Biochemist: What is the target, and where does the binder sit?

Structural biologist: It is a bacterial Mut7-C RNase domain-containing protein, or possibly one domain of it. The site spans helices, strands and loops, mixing aromatic patches with many arginines.

Biochemist: Here is the target: MQKNQTLHAQQPAPAPRFAADAMLGRLATWLRLLGYDTFYQRDIEDSDLADIARREGRILLTRDVQLTKRRGLRTLLIESDDVWEQLRQVVRTYHLRRSPEQARCPRCNTPLHPLSRTAAQARVPEYVWRTRQTFRECPTCQRVFWRGTHIDDIEARFAALFQEEEKPPDG

And the starting 80-residue minibinder: QTEFEEALKFYEKKFKLFKEGKLSRREASNYLFQGFYYLLENGVISMDEFFIDDDMDDEQIEEGMKEMISIFREYIKKQQ

Here is the predicted structure of the unmutated complex.
């Protein structure tokens, strides 16, 4: 029996952290945008990737069956070529629940920080600034992000997938 | 006159500047990201069409900007 948290507390366990193999760049981008700490480097060797996953306690996401056989690794074999199905597999396997306020820079993997609308004015095109109210920035690369309805719809689809199965591990 | 028409003109100008050597590779990459992010957040492109690659050379950036601009043009035409 799995351990349950208090029934109505809805305090999820800390989200798992991931490492994605070089073939899974789109998955890594989306996991970061959805708020999940995901290590990814295009040119990394498999042994270095595995070492990072071990040292940092990351789940290694891969399409390479041989990587799933390495000892001392927590791995998930990603079954689909389609990024939505890949995300669905990860979300379902690990029962992920994330707030959009914890989105990460898709390039830097750094948590995004709030950016006031006033400070955003000089940093986004006028046609964006005129119609969006909420901005965030990556403190590493200085890219500016804003929220659109389509991204919210994607997050709502993932939340709906686990809505009725959402129970605290200990309750 | 629409927001998408304003966006298209903005990125066409940035692309012209890039081809004239007036934008650095980093600046052009940032505009490429911004344009694709705009298309994503408005539902014009799917999740499979969005990816960040900061190690792009000039040819890859040029092809990416051409693709982005083409997507804007096709979408605007469909809305007519």
């Amino acid at each position: 029996m799995q351990k349950n948290q208090t029934l109505h507390a809805q305090q999820p366990a800390p989200a798992p952290r991931f490492a994605a193999d070089a073939m899974l760049g789109r998955l890594a981008t989306w996991l970061r945008l959805l708020g999940y700490d995901t290590f990814y480097q295009r040119d990394i060797e498999d042994s270095d990737l595995a070492d990072i996953a071990r040292r940092e306690g990351r789940i290694l996401l891969t399409r390479d069956v041989q990587l799933t056989k390495r000892r001392g690794l927590r791995t998930l074999l990603i079954e689909s070529d389609d990024v939505w199905e890949q995300l669905r597999q990860v979300v379902r396997t690990y029962h992920l629940r994330r707030s959009p306020e914890q989105a990460r820079c898709p390039r830097c993997n750094t948590p995004l920080h709030p950016l006031s609308r006033t400070a955003a004015q000089a940093r986004v095109p006028e046609y964006v600034w005129r119609t969006r109210q909420t901005f965030r920035e990556c403190p590493t690369c200085q890219r500016v992000f804003w929220r659109g309805t389509h991204i919210d719809d994607i997050e709502a689809r993932f939340a709906a997938l686990f809505q009725e199965e959402e129970k605290p591990p200990d309750g | 006159q629409t927001e998408f028409e304003e966006a298209l003109k903005f990125y066409e100008k940035k692309f012209k500047l890039f081809k004239e050597g007036k934008l650095s590779r980093r600046e052009a990459s940032n505009y490429l990201f911004q344009g694709f992010y705009y298309l994503l957040e408005n539902g014009v492109i799917s999740m499979d069409e969005f990816f960040i690659d900061d190690d792009m050379d000039d040819e890859q950036i040029e092809e990416g900007m051409k693709e982005m601009i083409s997507i804007f043009r096709e979408y605007i035409k469909k809305q007519q």

Structural biologist: All structures and binding effects here come from computation, not measurement.

Biochemist: Should I expect p.Phe33Trp to leave binding intact, or change it?

Structural biologist: Leave it intact, the prediction says, so the starting design remains the current lead. In binder helix 2, Phe33 rests against target Pro106, Arg143 and Phe145. Tryptophan keeps the latter two but loses Pro106, with no apparent benefit from its larger ring.

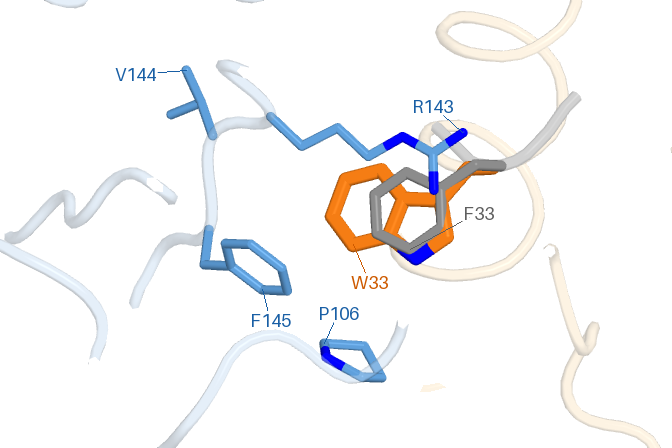
The p.Phe33Trp edit, with the old side chain gray, the new one orange, and target Pro106, Arg143, Val144 and Phe145 blue. The close-ups each come from a single predicted structure, whose polar contacts are dashed; the discussion ignores those that don't recur across predictions.

Biochemist: Would swapping the current lead for the p.Gln34Pro candidate improve binding?

Structural biologist: No, a predicted setback. Both residues touch target Pro125 and Trp146, but nearby binder Asn30 loses its hydrogen bond to target Arg143, and binder Tyr37 leaves target Phe145. Proline probably distorts helix 2.

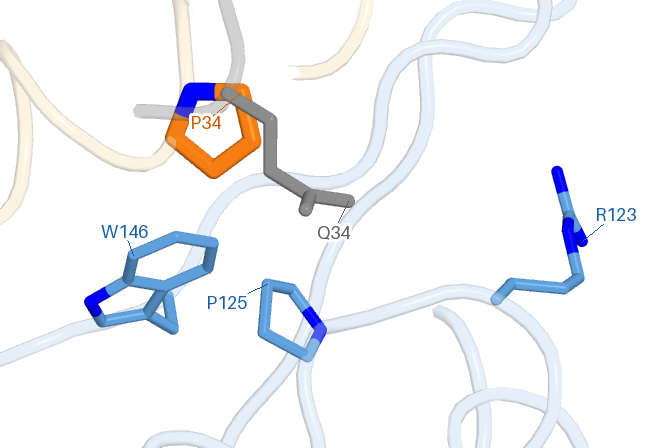
The p.Gln34Pro edit with target Arg123, Pro125 and Trp146.

Biochemist: Does p.Glu6Lys favor or disfavor binding?

Structural biologist: Neither, as modelled. This helix 1 position gives up its contact with target Tyr127 and salt bridge to target Arg130. Binder Glu3 switches from target Arg132 to Arg130, which may compensate.

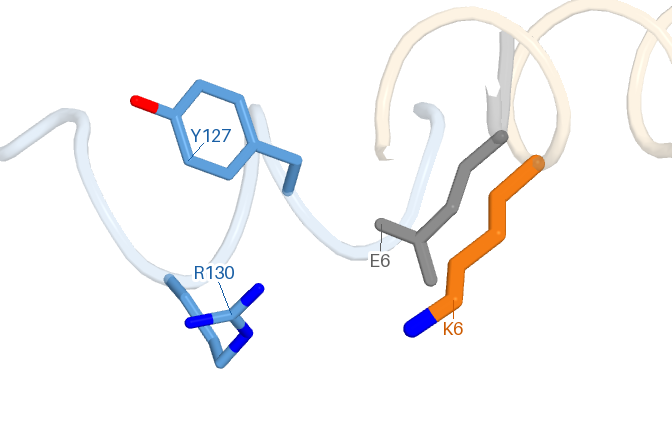
The p.Glu6Lys edit with target Tyr127 and Arg130.

Biochemist: How would p.Phe51Asp change engagement with the target?

Structural biologist: It strengthens predicted engagement, and this candidate becomes the current lead. In the binder's loop, phenylalanine lies against target Gly25 and Arg26. Aspartate still touches that arginine and adds a salt bridge, suggesting that this spot prefers a complementary charge to a hydrophobic ring.

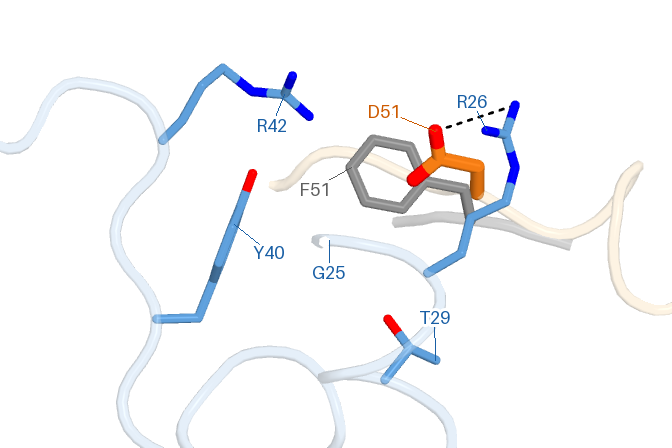
The p.Phe51Asp edit with target Gly25, Arg26, Thr29, Tyr40 and Arg42.

Biochemist: Would p.Arg26Gln, at the binder's own Arg26, be a gain or a loss?

Structural biologist: A computed gain, and it is carried forward. This helix 2 position keeps its hydrogen bond to target Gln142 and adds one to the backbone of target Cys141, although binder Asp54 loses a salt bridge to target Arg107. The new bond may help, as may less positive charge near an arginine-rich surface.

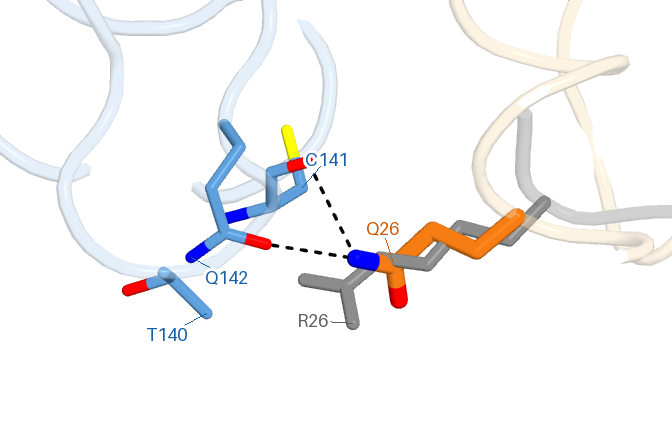
The p.Arg26Gln edit with target Thr140, Cys141 and Gln142.

Biochemist: Does p.Lys14Asp make this a weaker binder?

Structural biologist: Yes, it is predicted to be far weaker, and is dropped. Lys14 in helix 1 only grazes target Ala122, and aspartate has no lasting contact. That hardly explains so large a loss.

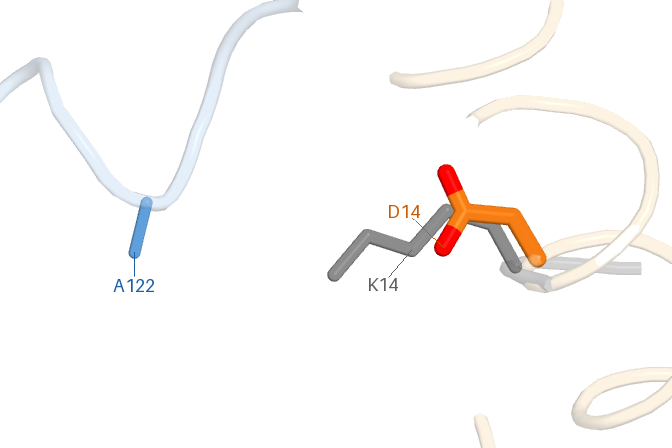
The p.Lys14Asp edit with target Ala122.

Biochemist: Should I expect p.Glu3Lys together with p.Glu41Gln to change binding?

Structural biologist: Yes, for the better in the prediction, so both join the current lead. In helix 1, Lys3 stays against target Tyr127 without glutamate's hydrogen bond. In helix 2, Glu41 has a salt bridge to target Arg132 and hydrogen bonds to target Trp146 and Gly148, whereas Gln41 bonds only to the Trp146 backbone. Elsewhere, binder Tyr38 gains contact with target Pro125, and the backbone of binder Ile52 bonds to target Arg42. The interface may settle differently, but neither edit can take the credit alone.

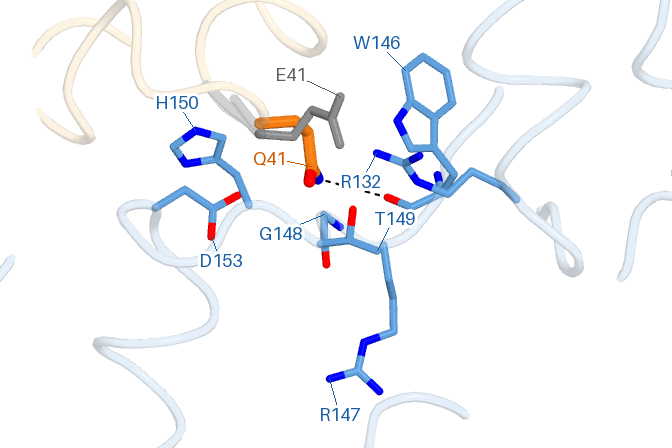
The p.Glu41Gln edit with target Arg132, Trp146, Arg147 and Gly148.

Biochemist: Would the p.Lys3Leu candidate improve on the current lead?

Structural biologist: No, it is a modelled setback, so Lys3 stays. Both side chains touch target Tyr127, leaving the difference unexplained by contacts. Perhaps a polar residue better suits this end of the helix.

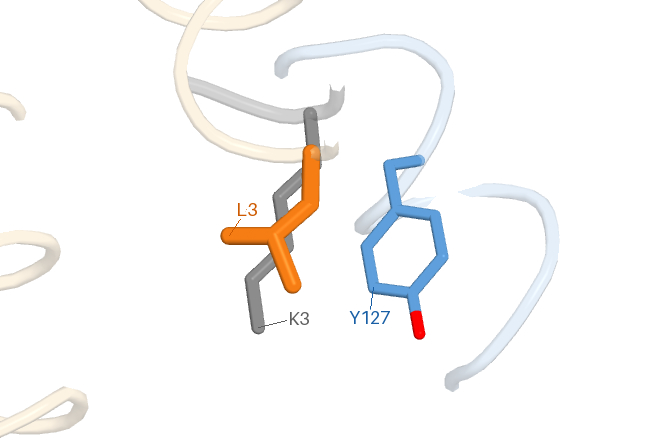
The p.Lys3Leu edit with target Tyr127.

Biochemist: Tell me whether p.Ile52Val favors or disfavors binding.

Structural biologist: It is predicted to do neither, and Ile52 stays. This loop residue touches target Thr29 and Tyr40, while its backbone bonds to target Thr29 and Arg42. The smaller valine touches target Thr29 and Pro106 without those bonds, so the loop seems to tolerate different arrangements.

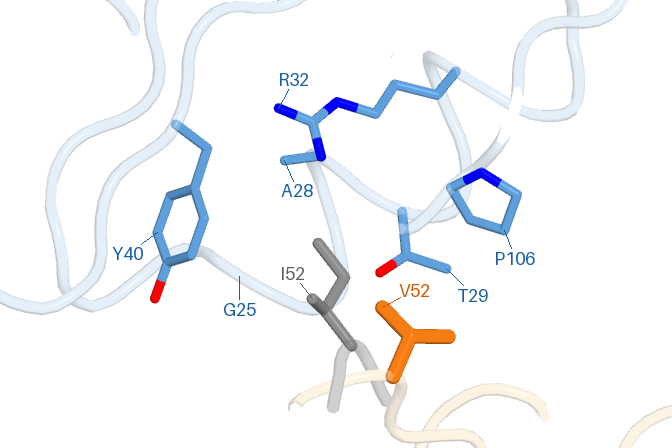
The p.Ile52Val edit with target Thr29, Tyr40 and Pro106.

Biochemist: How would p.Met47Ile with p.Glu63Lys change engagement?

Structural biologist: Computed engagement is about unchanged, and neither is kept. In the loop, isoleucine retains methionine's contacts with target Trp30, Val83 and Trp84 but loses Ile154, still covering most of that hydrophobic patch. Binder position 63, in helix 3, has no persistent target contact either way.

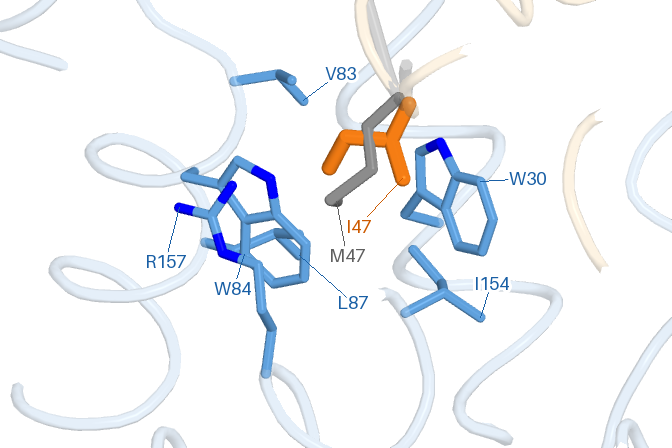
The p.Met47Ile edit with target Trp30, Val83, Trp84 and Ile154.

Biochemist: Would p.Glu63Lys alone be a gain or a loss?

Structural biologist: Neither one, by prediction. The charge reversal probably matters little because neither side chain engages the target.

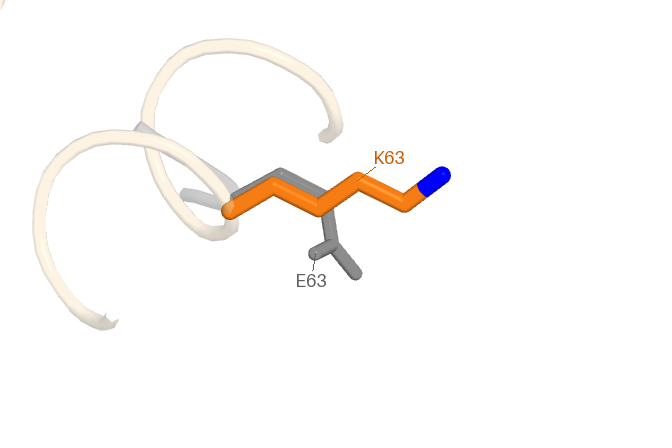
The p.Glu63Lys edit, with no target residue close enough to draw.

Biochemist: Might p.Asp51Glu make the binder weaker?

Structural biologist: Not weaker, just about equivalent as modelled, so Asp51 stays. Both loop residues lie against target Arg26 and form a salt bridge with it, suggesting that charge matters more here than length.

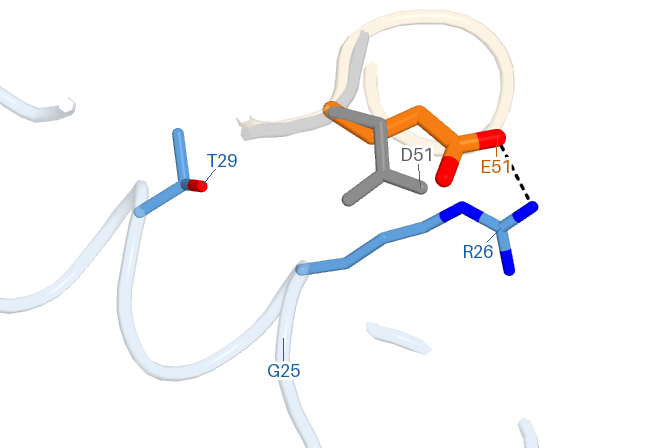
The p.Asp51Glu edit with target Gly25, Arg26 and Thr29.

Biochemist: Should I expect p.Tyr11Glu to leave binding intact?

Structural biologist: No, predicted binding is far worse, and the edit is dropped. Tyr11 in helix 1 sits against target Pro125. Glutamate holds no stable contact, and binder Tyr38 loses that proline too. A new salt bridge from binder Glu6 to target Arg130 apparently cannot replace aromatic packing around the proline ring.

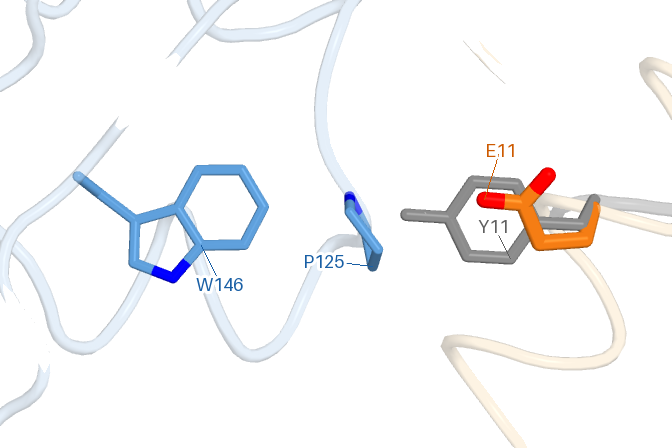
The p.Tyr11Glu edit with target Pro125 and Trp146.

Biochemist: Would switching to the p.Tyr37Trp candidate be an improvement?

Structural biologist: No, a lateral change in the prediction, so Tyr37 stays in helix 2. Both rings touch target Phe145 and Trp146 and hydrogen-bond to the latter's backbone. Tryptophan also reaches target Leu33, but binder Gln41 loses its bond to target Trp146, possibly cancelling any benefit.

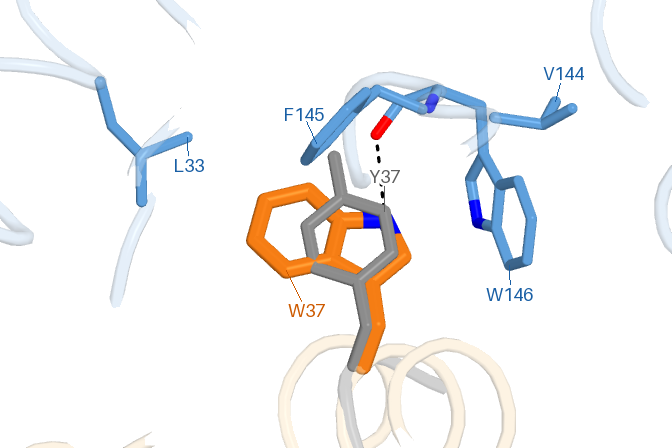
The p.Tyr37Trp edit with target Leu33, Val144, Phe145 and Trp146.

Biochemist: Does p.Phe10Tyr with p.Asp54Glu favor or disfavor binding?

Structural biologist: Neither, as computed, and the pair is not kept. In helix 1, Phe10 touches target Arg123, Val124 and Pro125. Tyrosine packs against the latter two and adds hydrogen bonds to the target backbone from Ala122 to Val124. In the loop, Glu54 loses aspartate's salt bridge to target Arg42 and only brushes target Arg107, while binder Ile52 also loses contacts. The edits may offset each other, but their effects cannot be separated.

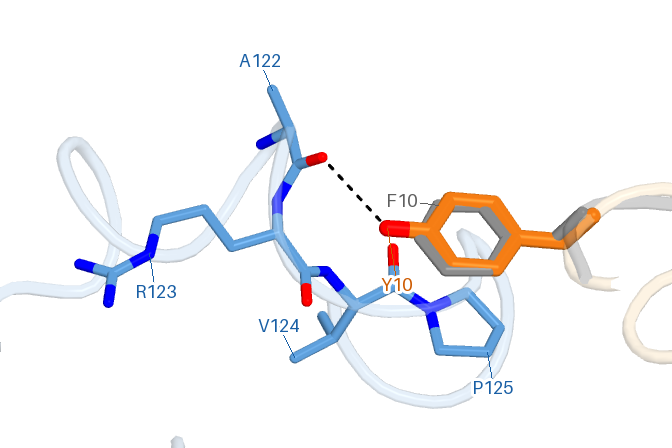
The p.Phe10Tyr edit with target Ala122, Arg123, Val124 and Pro125.

Biochemist: Which design is best overall?

Structural biologist: The one carrying p.Glu3Lys, p.Arg26Gln, p.Glu41Gln and p.Phe51Asp. It is predicted to bind far better than the start, with a confidently modelled interface.

Its sequence is: QTKFEEALKFYEKKFKLFKEGKLSRQEASNYLFQGFYYLLQNGVISMDEFDIDDDMDDEQIEEGMKEMISIFREYIKKQQ

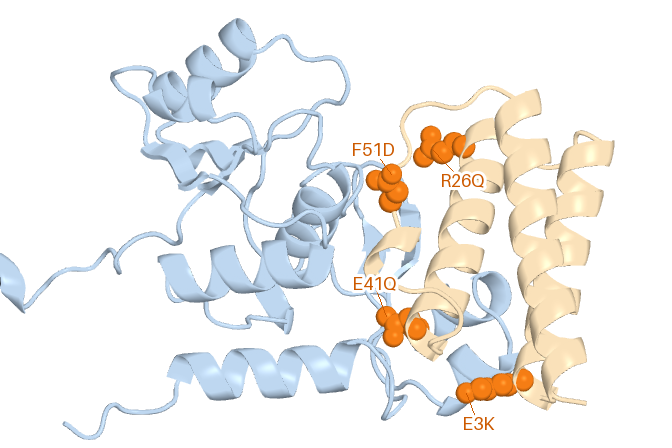
The final complex, with the target pale blue, the binder pale orange, and side chains that differ from the start as orange spheres.

Biochemist: What does this target want from a binder?

Structural biologist: The predictions favor aromatic residues at binder positions 10, 11 and 38 around target Pro125, and at 33 and 37 against target Phe145, where tryptophan offers no advantage. In the loop, they favor a hydrophobic residue at 47 against target Trp30 and Trp84, and either acidic residue at 51 facing target Arg26. They also favor glutamine at binder position 26, and Lys3 with Gln41 as a pair.

On the binder, they argue against proline at 34, leucine at 3 and, most strongly, glutamate at 11 or aspartate at 14. Despite the target's many arginines, added negative charge appears useful only where it has a partner within reach.